Designing a nanobody against a Solirubrobacter TfoX-like protein

Target, the TfoX-like protein: MAYDERVAERVRELIAVRPDVVEKRMFGGLGWMLRGNMAVGAMSTGGLLVRVEPEEVEALIREPHVGTFGREGSKPMKGFVVVEPDGLSEAEFADWVDRGCDRALSLPAK

Starting nanobody (VHH): QVQLVESGGGLVRTGGSLRLSCAASGSPGRIYEAKWYRQAPGLQREWIATIDIDGKTEYASSVEGRFTGSRENEETVYLYLNNLEPEDTAVYYCEVQFLLSPDRYWGQGTQVTVSS

Here is the predicted structure of the unmutated complex.
């Protein structure tokens, strides 16, 4: 109902070694929180939401499997991109999860 | 299923103040962005304020300096209406985008009536 279970399991395997990650069910999917900040999310639509530096968003959304959150033509979300997991290697997927986690850890605790 | 509920409207005299609130009911939802709109009788719905994920705000010129938006927490936002004038009489709506959902959700609105 609330998220793509295949994406969620891939994330769980990658974050198993990180202390203090909290998995939190919420409207729209399943989020992984670090110190109260979302690092990544498994969306009900099947995408992986990834927290990134706000200034990186414009460059990242130009990549083939990376887009904005929201309907086509909407303004990019501040500090997030949506990554399509199909077509990514295991290493590429892991890199995206690590990017989100590193970004969330760089933010003030909530 | 999540629903948004606005509250805090009512009847107030010119120069008065009100605090509107907007919160999800049902399942928890983290708000990425909230927007406040209003619609006076016979007019188009007008954007008046935006509150982003960091709590930063942007306002329409018609309300800037008098209205203040803020977040209480990840799930609730406020709009403080100060120095109200009869022209502020309208139904006030919130529109929310949640963090993991691509859709935007509206509340049913709360009436604000400003008397002379």

The site lay on the target's strands and neighbouring loops, where hydrophobic Met26, Phe27, Met38, Leu49, Phe69 and Phe80 were accompanied by basic Lys24, Arg71, Lys78 and Lys110. All structures and effects on binding here were computed, not measured, and reflect how a structure prediction model judged the interface. Numbering is sequential along each chain and follows no antibody scheme. Each step mutated the parent sequence, meaning the best nanobody so far.

Step 1 changed Tyr105 to Ile in CDR3, and predicted affinity increased. The tyrosine had rested against target Phe27, whereas isoleucine had no steady partner in this model, so the contacts did not explain the gain. Ile105 entered the parent sequence.

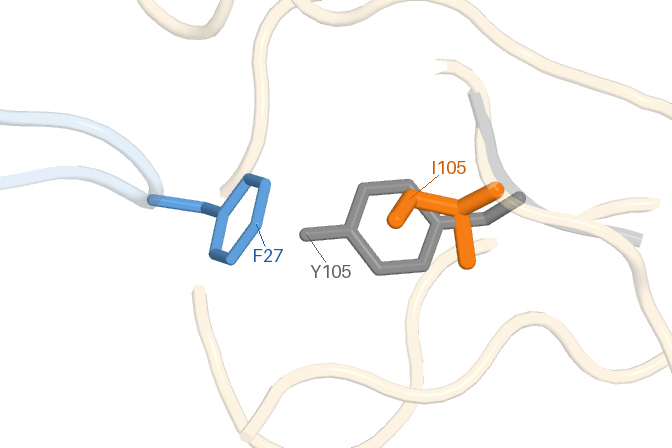
Tyr105 to Ile beside target Phe27, with the old side chain gray, the new one orange and target residues blue. In every panel, a dashed line is a polar contact in that particular model; the description keeps to bonds found in a majority of the models.

Step 2 combined Gly29 to Ser and Tyr32 to Phe in CDR1 with Arg104 to Phe in CDR3. The predicted effect was positive, and all three were kept. Tyr32 had touched target Met77 and hydrogen-bonded to the Lys78 backbone; Phe32, lacking the hydroxyl, lay against target Phe69, Lys78 and Phe80. Phe104 reached target Arg71, where arginine had made no lasting contact, while Ser29 only grazed the target. Better aromatic packing and less positive charge may both have helped, but no mutation was tested alone.

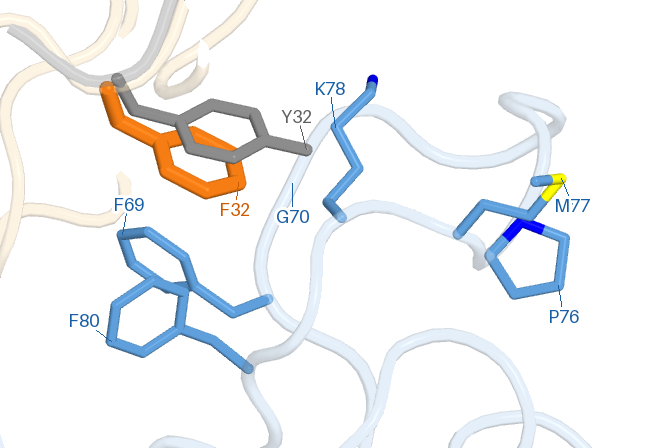
Tyr32 to Phe, with target Phe69, Met77, Lys78 and Phe80.

Step 3 changed Phe32 to His in CDR1, and Leu100 to Gly and Ser101 to Asn in CDR3. Predicted affinity decreased sharply, and the nanobody could not be placed reliably. Leu100 had nestled among target Met26, Met38, Leu49 and the Gly28 to Leu30 stretch. Removing its side chain plausibly emptied that pocket, though the other mutations may have contributed.

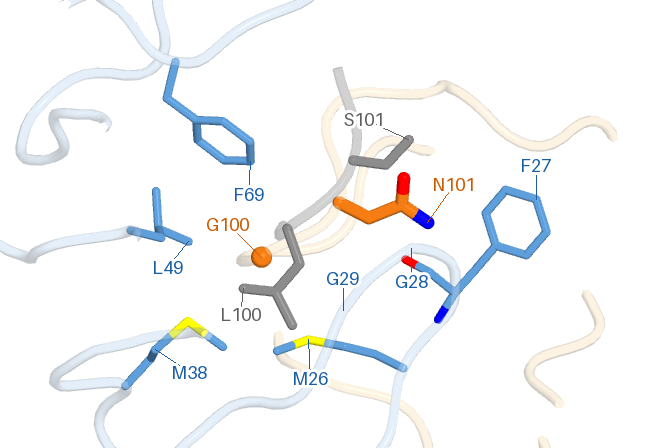
Leu100 to Gly and Ser101 to Asn, with target Met26, Phe27, Met38 and Leu49.

Step 4 introduced Pro28 to Val in CDR1, with Gln97 to Ser and Leu99 to Trp in CDR3. The predicted effect was strongly negative. Val28 preserved a backbone hydrogen bond to target Phe27, but position 97 lost target Phe69, and Trp99 left target Phe80 for Met26 and Met33. The nanobody shifted, perhaps to accommodate the bulky indole.

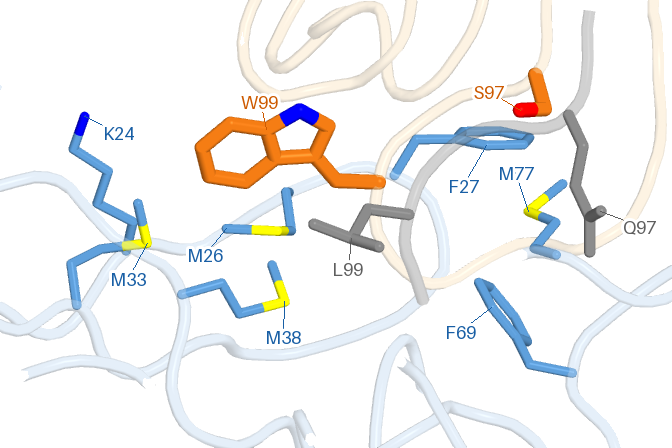
Leu99 to Trp and Gln97 to Ser, with target Met26, Met33, Met38 and Phe69.

Step 5, Ile105 to Met in CDR3, was expected to reduce affinity greatly. In the current parent sequence, Ile105 did touch target Phe27. Methionine lost that contact, and binder Glu33 lost its salt bridge to target Lys78. A branched, less flexible side chain may have supported this arrangement better.

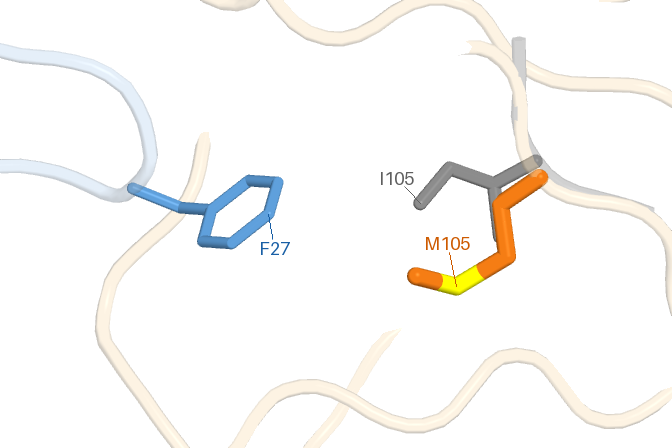
Ile105 to Met beside target Phe27.

Step 6 made Glu33 to Tyr and Lys35 to Gln in CDR1, plus Phe104 to Asp in CDR3. Predicted affinity fell steeply, and no dependable binding orientation emerged. The mutations removed the acid paired with target Lys78 and replaced two side chains lying against target Arg71. Any relief from repulsion between binder Lys35 and that arginine was apparently outweighed.

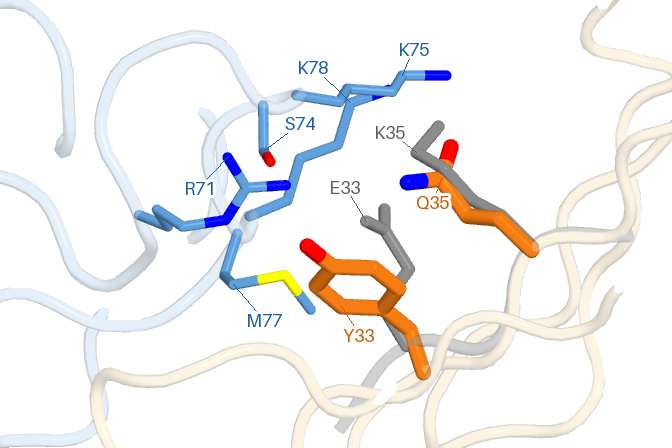
Glu33 to Tyr and Lys35 to Gln, with target Arg71, Met77 and Lys78.

Step 7 changed Leu99 to Met in CDR3, with a negative predicted effect. Both side chains met target Met38 and Phe80, but binder Pro28 and Arg30 each lost a contact. Leucine's shape therefore seemed to matter as well as its hydrophobicity.

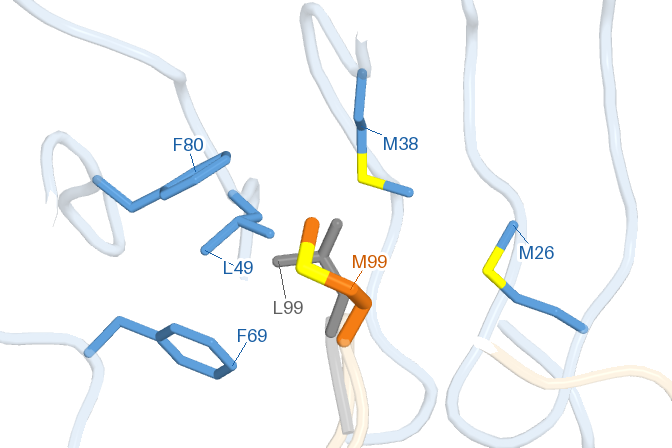
Leu99 to Met, with target Met38, Leu49 and Phe80.

Step 8, Arg30 to Glu in CDR1, was expected to enhance affinity. Arginine had touched target Met26 and Met33 and hydrogen-bonded to the Gly36 backbone, but it sat close to the like charges of target Lys24 and Lys110. Glutamate gave up those contacts for a salt bridge with Lys110. Turning repulsion into attraction probably explained the gain, and Glu30 was carried forward.

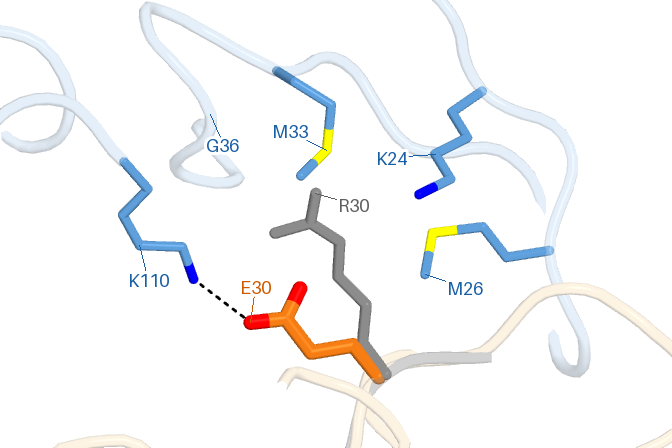
Arg30 to Glu, with target Lys24, Met26, Met33 and Lys110.

Step 9 joined Ser29 to Phe and Glu30 to Leu in CDR1 with Asp52 to Gln in CDR2. Predicted affinity decreased greatly. Leu30 touched target Met26 but could not pair with Lys110, Gln52 lost target Lys78, and Phe29 merely brushed the surface. Removing two acids near target lysines was a likely cause.

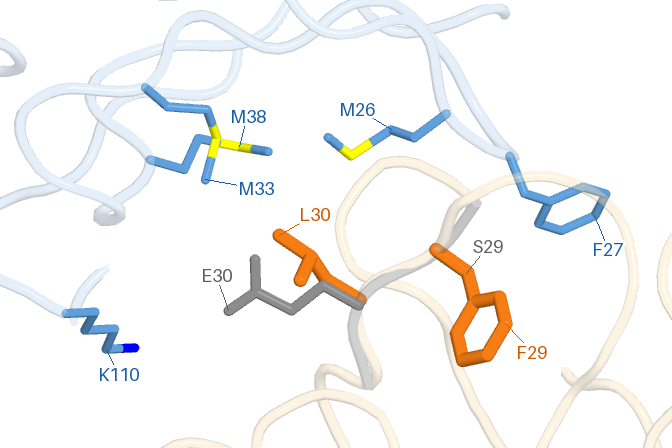
Glu30 to Leu and Ser29 to Phe, with target Met26, Phe27 and Lys110.

Step 10, Lys56 to Arg in CDR2, left predicted affinity about the same and was not adopted. Lysine had no steady contact and arginine only skimmed target Pro76, consistent with a peripheral position.

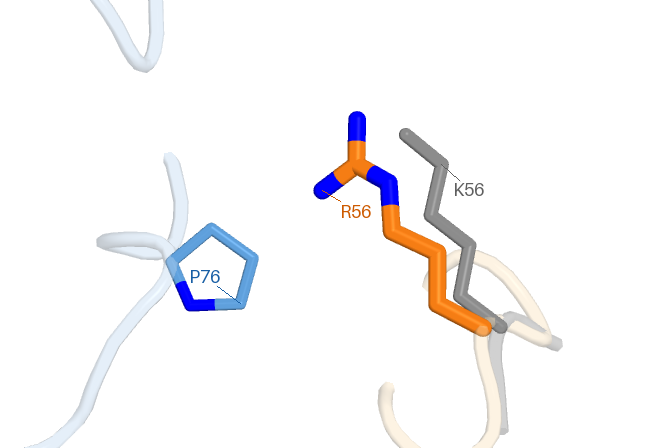
Lys56 to Arg beside target Pro76.

Step 11 changed Leu99 to Lys in CDR3, and the predicted effect was strongly negative. Lysine kept target Met38 and reached Met26, but lost Leu49 and Phe80, while binder Glu30 switched from target Lys110 to Lys24. This hydrophobic patch probably offered little compensation for taking a charged group out of water.

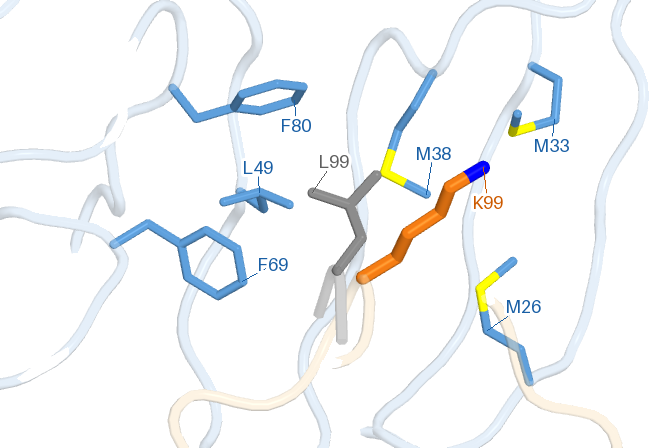
Leu99 to Lys, with target Met26, Met38, Leu49 and Phe80.

In step 12, Glu58 to Arg in CDR2 had a roughly neutral predicted effect. Glutamate had lacked a regular partner, and arginine came near target Lys78 without an evident penalty for the like charge. The parent sequence stayed as it was.

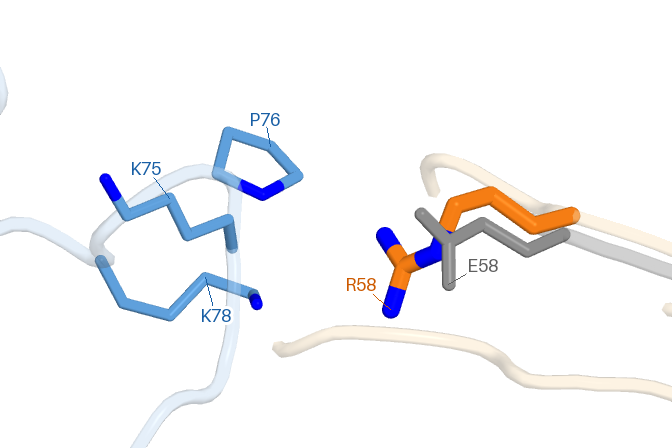
Glu58 to Arg, with target Lys75, Pro76 and Lys78.

Step 13 changed Asp103 to Arg in CDR3, and predicted affinity was essentially unchanged. Neither residue engaged the target steadily, which probably explained the tolerance. Asp103 was retained.

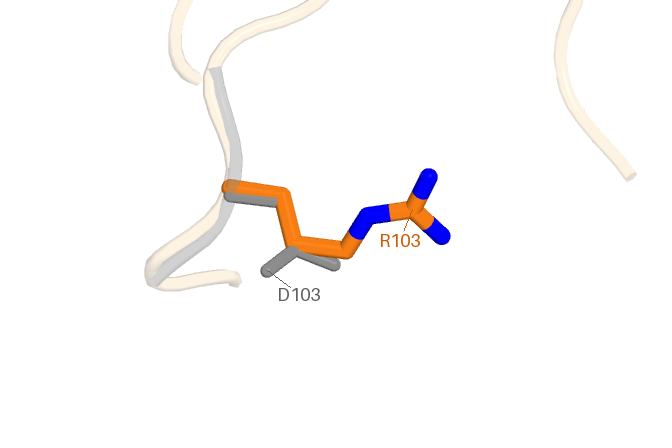
Asp103 to Arg, with no target residue near enough to draw.

Step 14 combined Ser29 to Phe in CDR1 with Leu99 to Lys and Leu100 to Tyr in CDR3. This was expected to reduce affinity severely. The nanobody moved, Tyr100 lost leucine's contacts with target Gly28 to Leu30 and Leu49, and Lys99 only grazed target Met77. The backbone hydrogen bond to target Phe27 and the bridge from binder Glu30 to target Lys110 also disappeared. Lys99 had been very unfavorable alone, so tyrosine's share was uncertain.

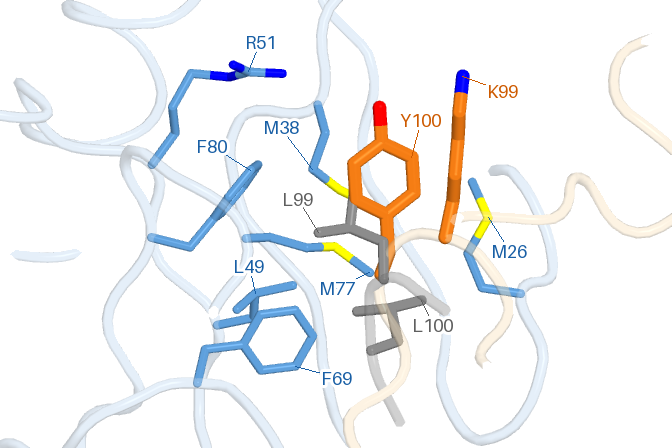
Leu100 to Tyr and Leu99 to Lys, with target Met26, Met38, Met77 and Phe80.

Step 15 made Ser29 to Ile in CDR1, with Phe98 to Leu and Leu99 to Phe in CDR3. Predicted affinity dropped sharply. Leu98 still touched target Phe27, but Phe99 lost target Leu49 and Phe80, and binder Pro28 lost its backbone hydrogen bond. As in step 4, a ring at position 99 may have fitted poorly, although neither step isolated it.

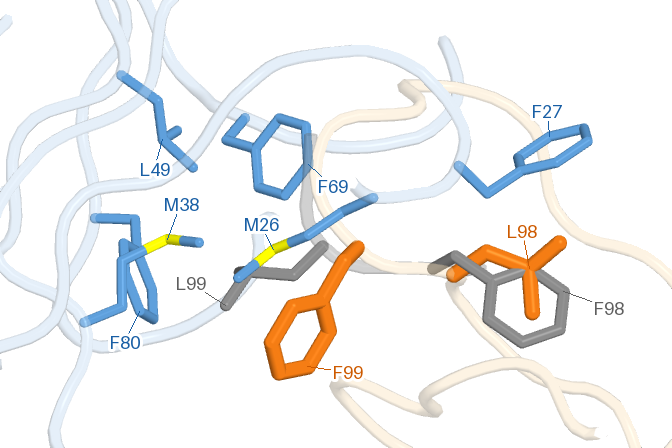
Leu99 to Phe and Phe98 to Leu, with target Phe27, Met38, Leu49 and Phe80.

In step 16, Phe104 to Tyr in CDR3 had a negative predicted effect. Tyrosine stayed against target Arg71 and added a hydrogen bond to its backbone, so the contacts did not account for the decrease.

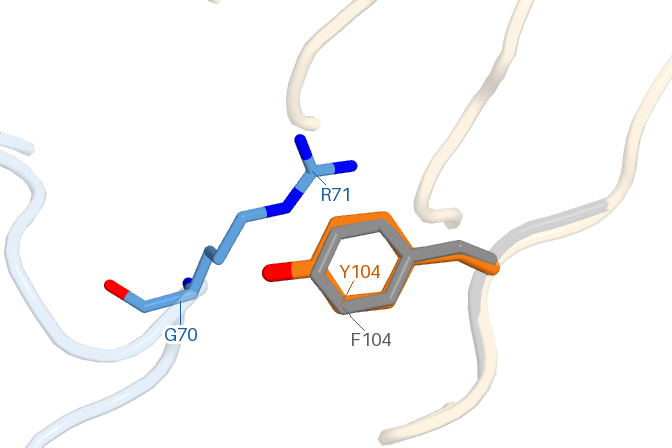
Phe104 to Tyr, with target Gly70 and Arg71.

Step 17 combined Glu58 to Arg in CDR2 with Glu95 to Ser and Leu100 to Arg in CDR3. Predicted affinity decreased greatly, and the complex could not be modelled with confidence. Arg58 had been neutral alone, which pointed to the loss of Glu95's salt bridge with target Arg71, a charge in Leu100's hydrophobic pocket, or both.

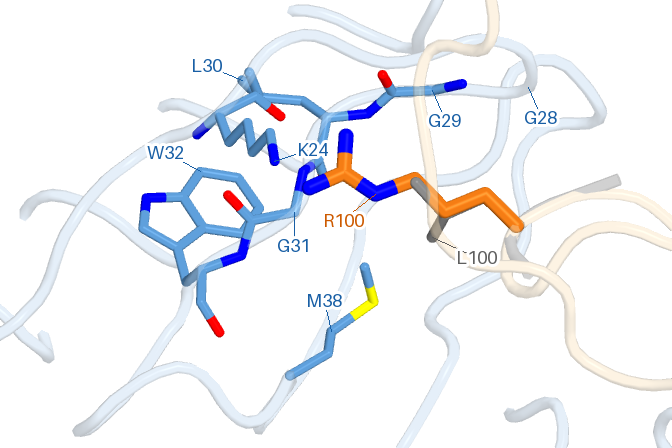
Leu100 to Arg laid onto the parent sequence's pose, with target Gly28, Gly29, Leu30 and Met38.

The best design came from step 8 and carried Gly29 to Ser, Arg30 to Glu, Tyr32 to Phe, Arg104 to Phe and Tyr105 to Ile. Its interface was confidently modelled, and its predicted binding was far better than that of the starting nanobody.

Final nanobody: QVQLVESGGGLVRTGGSLRLSCAASGSPSEIFEAKWYRQAPGLQREWIATIDIDGKTEYASSVEGRFTGSRENEETVYLYLNNLEPEDTAVYYCEVQFLLSPDFIWGQGTQVTVSS

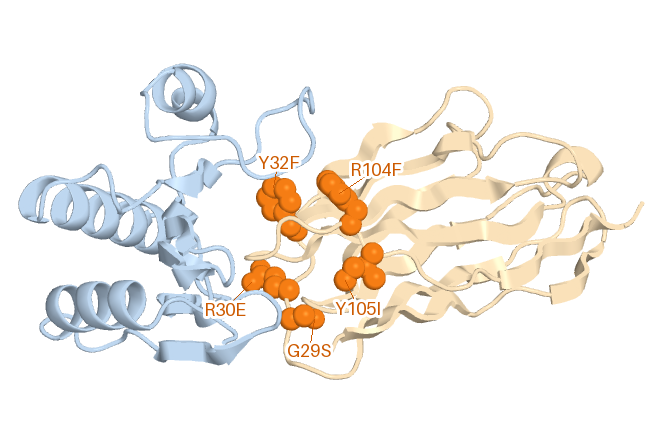
The final complex, with the target pale blue, the binder pale orange and side chains that differ from the start as orange spheres.

Overall, the predictions favored a hydrophobic CDR3, with Leu99 against target Met38, Leu49 and Phe80, and Leu100 in the adjoining glycine-rich pocket. Target Phe27 was best served by binder Phe98, Ser101 and branched Ile105, plus a backbone hydrogen bond from Pro28. The preferred binder also placed phenylalanines at 32, against target Phe69, Lys78 and Phe80, and at 104, against target Arg71. Its acids met the surrounding basic residues, Glu30 and Glu74 pairing with target Lys110 and Glu95 with target Arg71. The substitutions at binder positions 56, 58 and 103 mattered little. The predictions argued against arginine at 30, tyrosine at 104, methionine at 105 and methionine or lysine at 99, and against every tested combination that made 99 aromatic or replaced Leu100.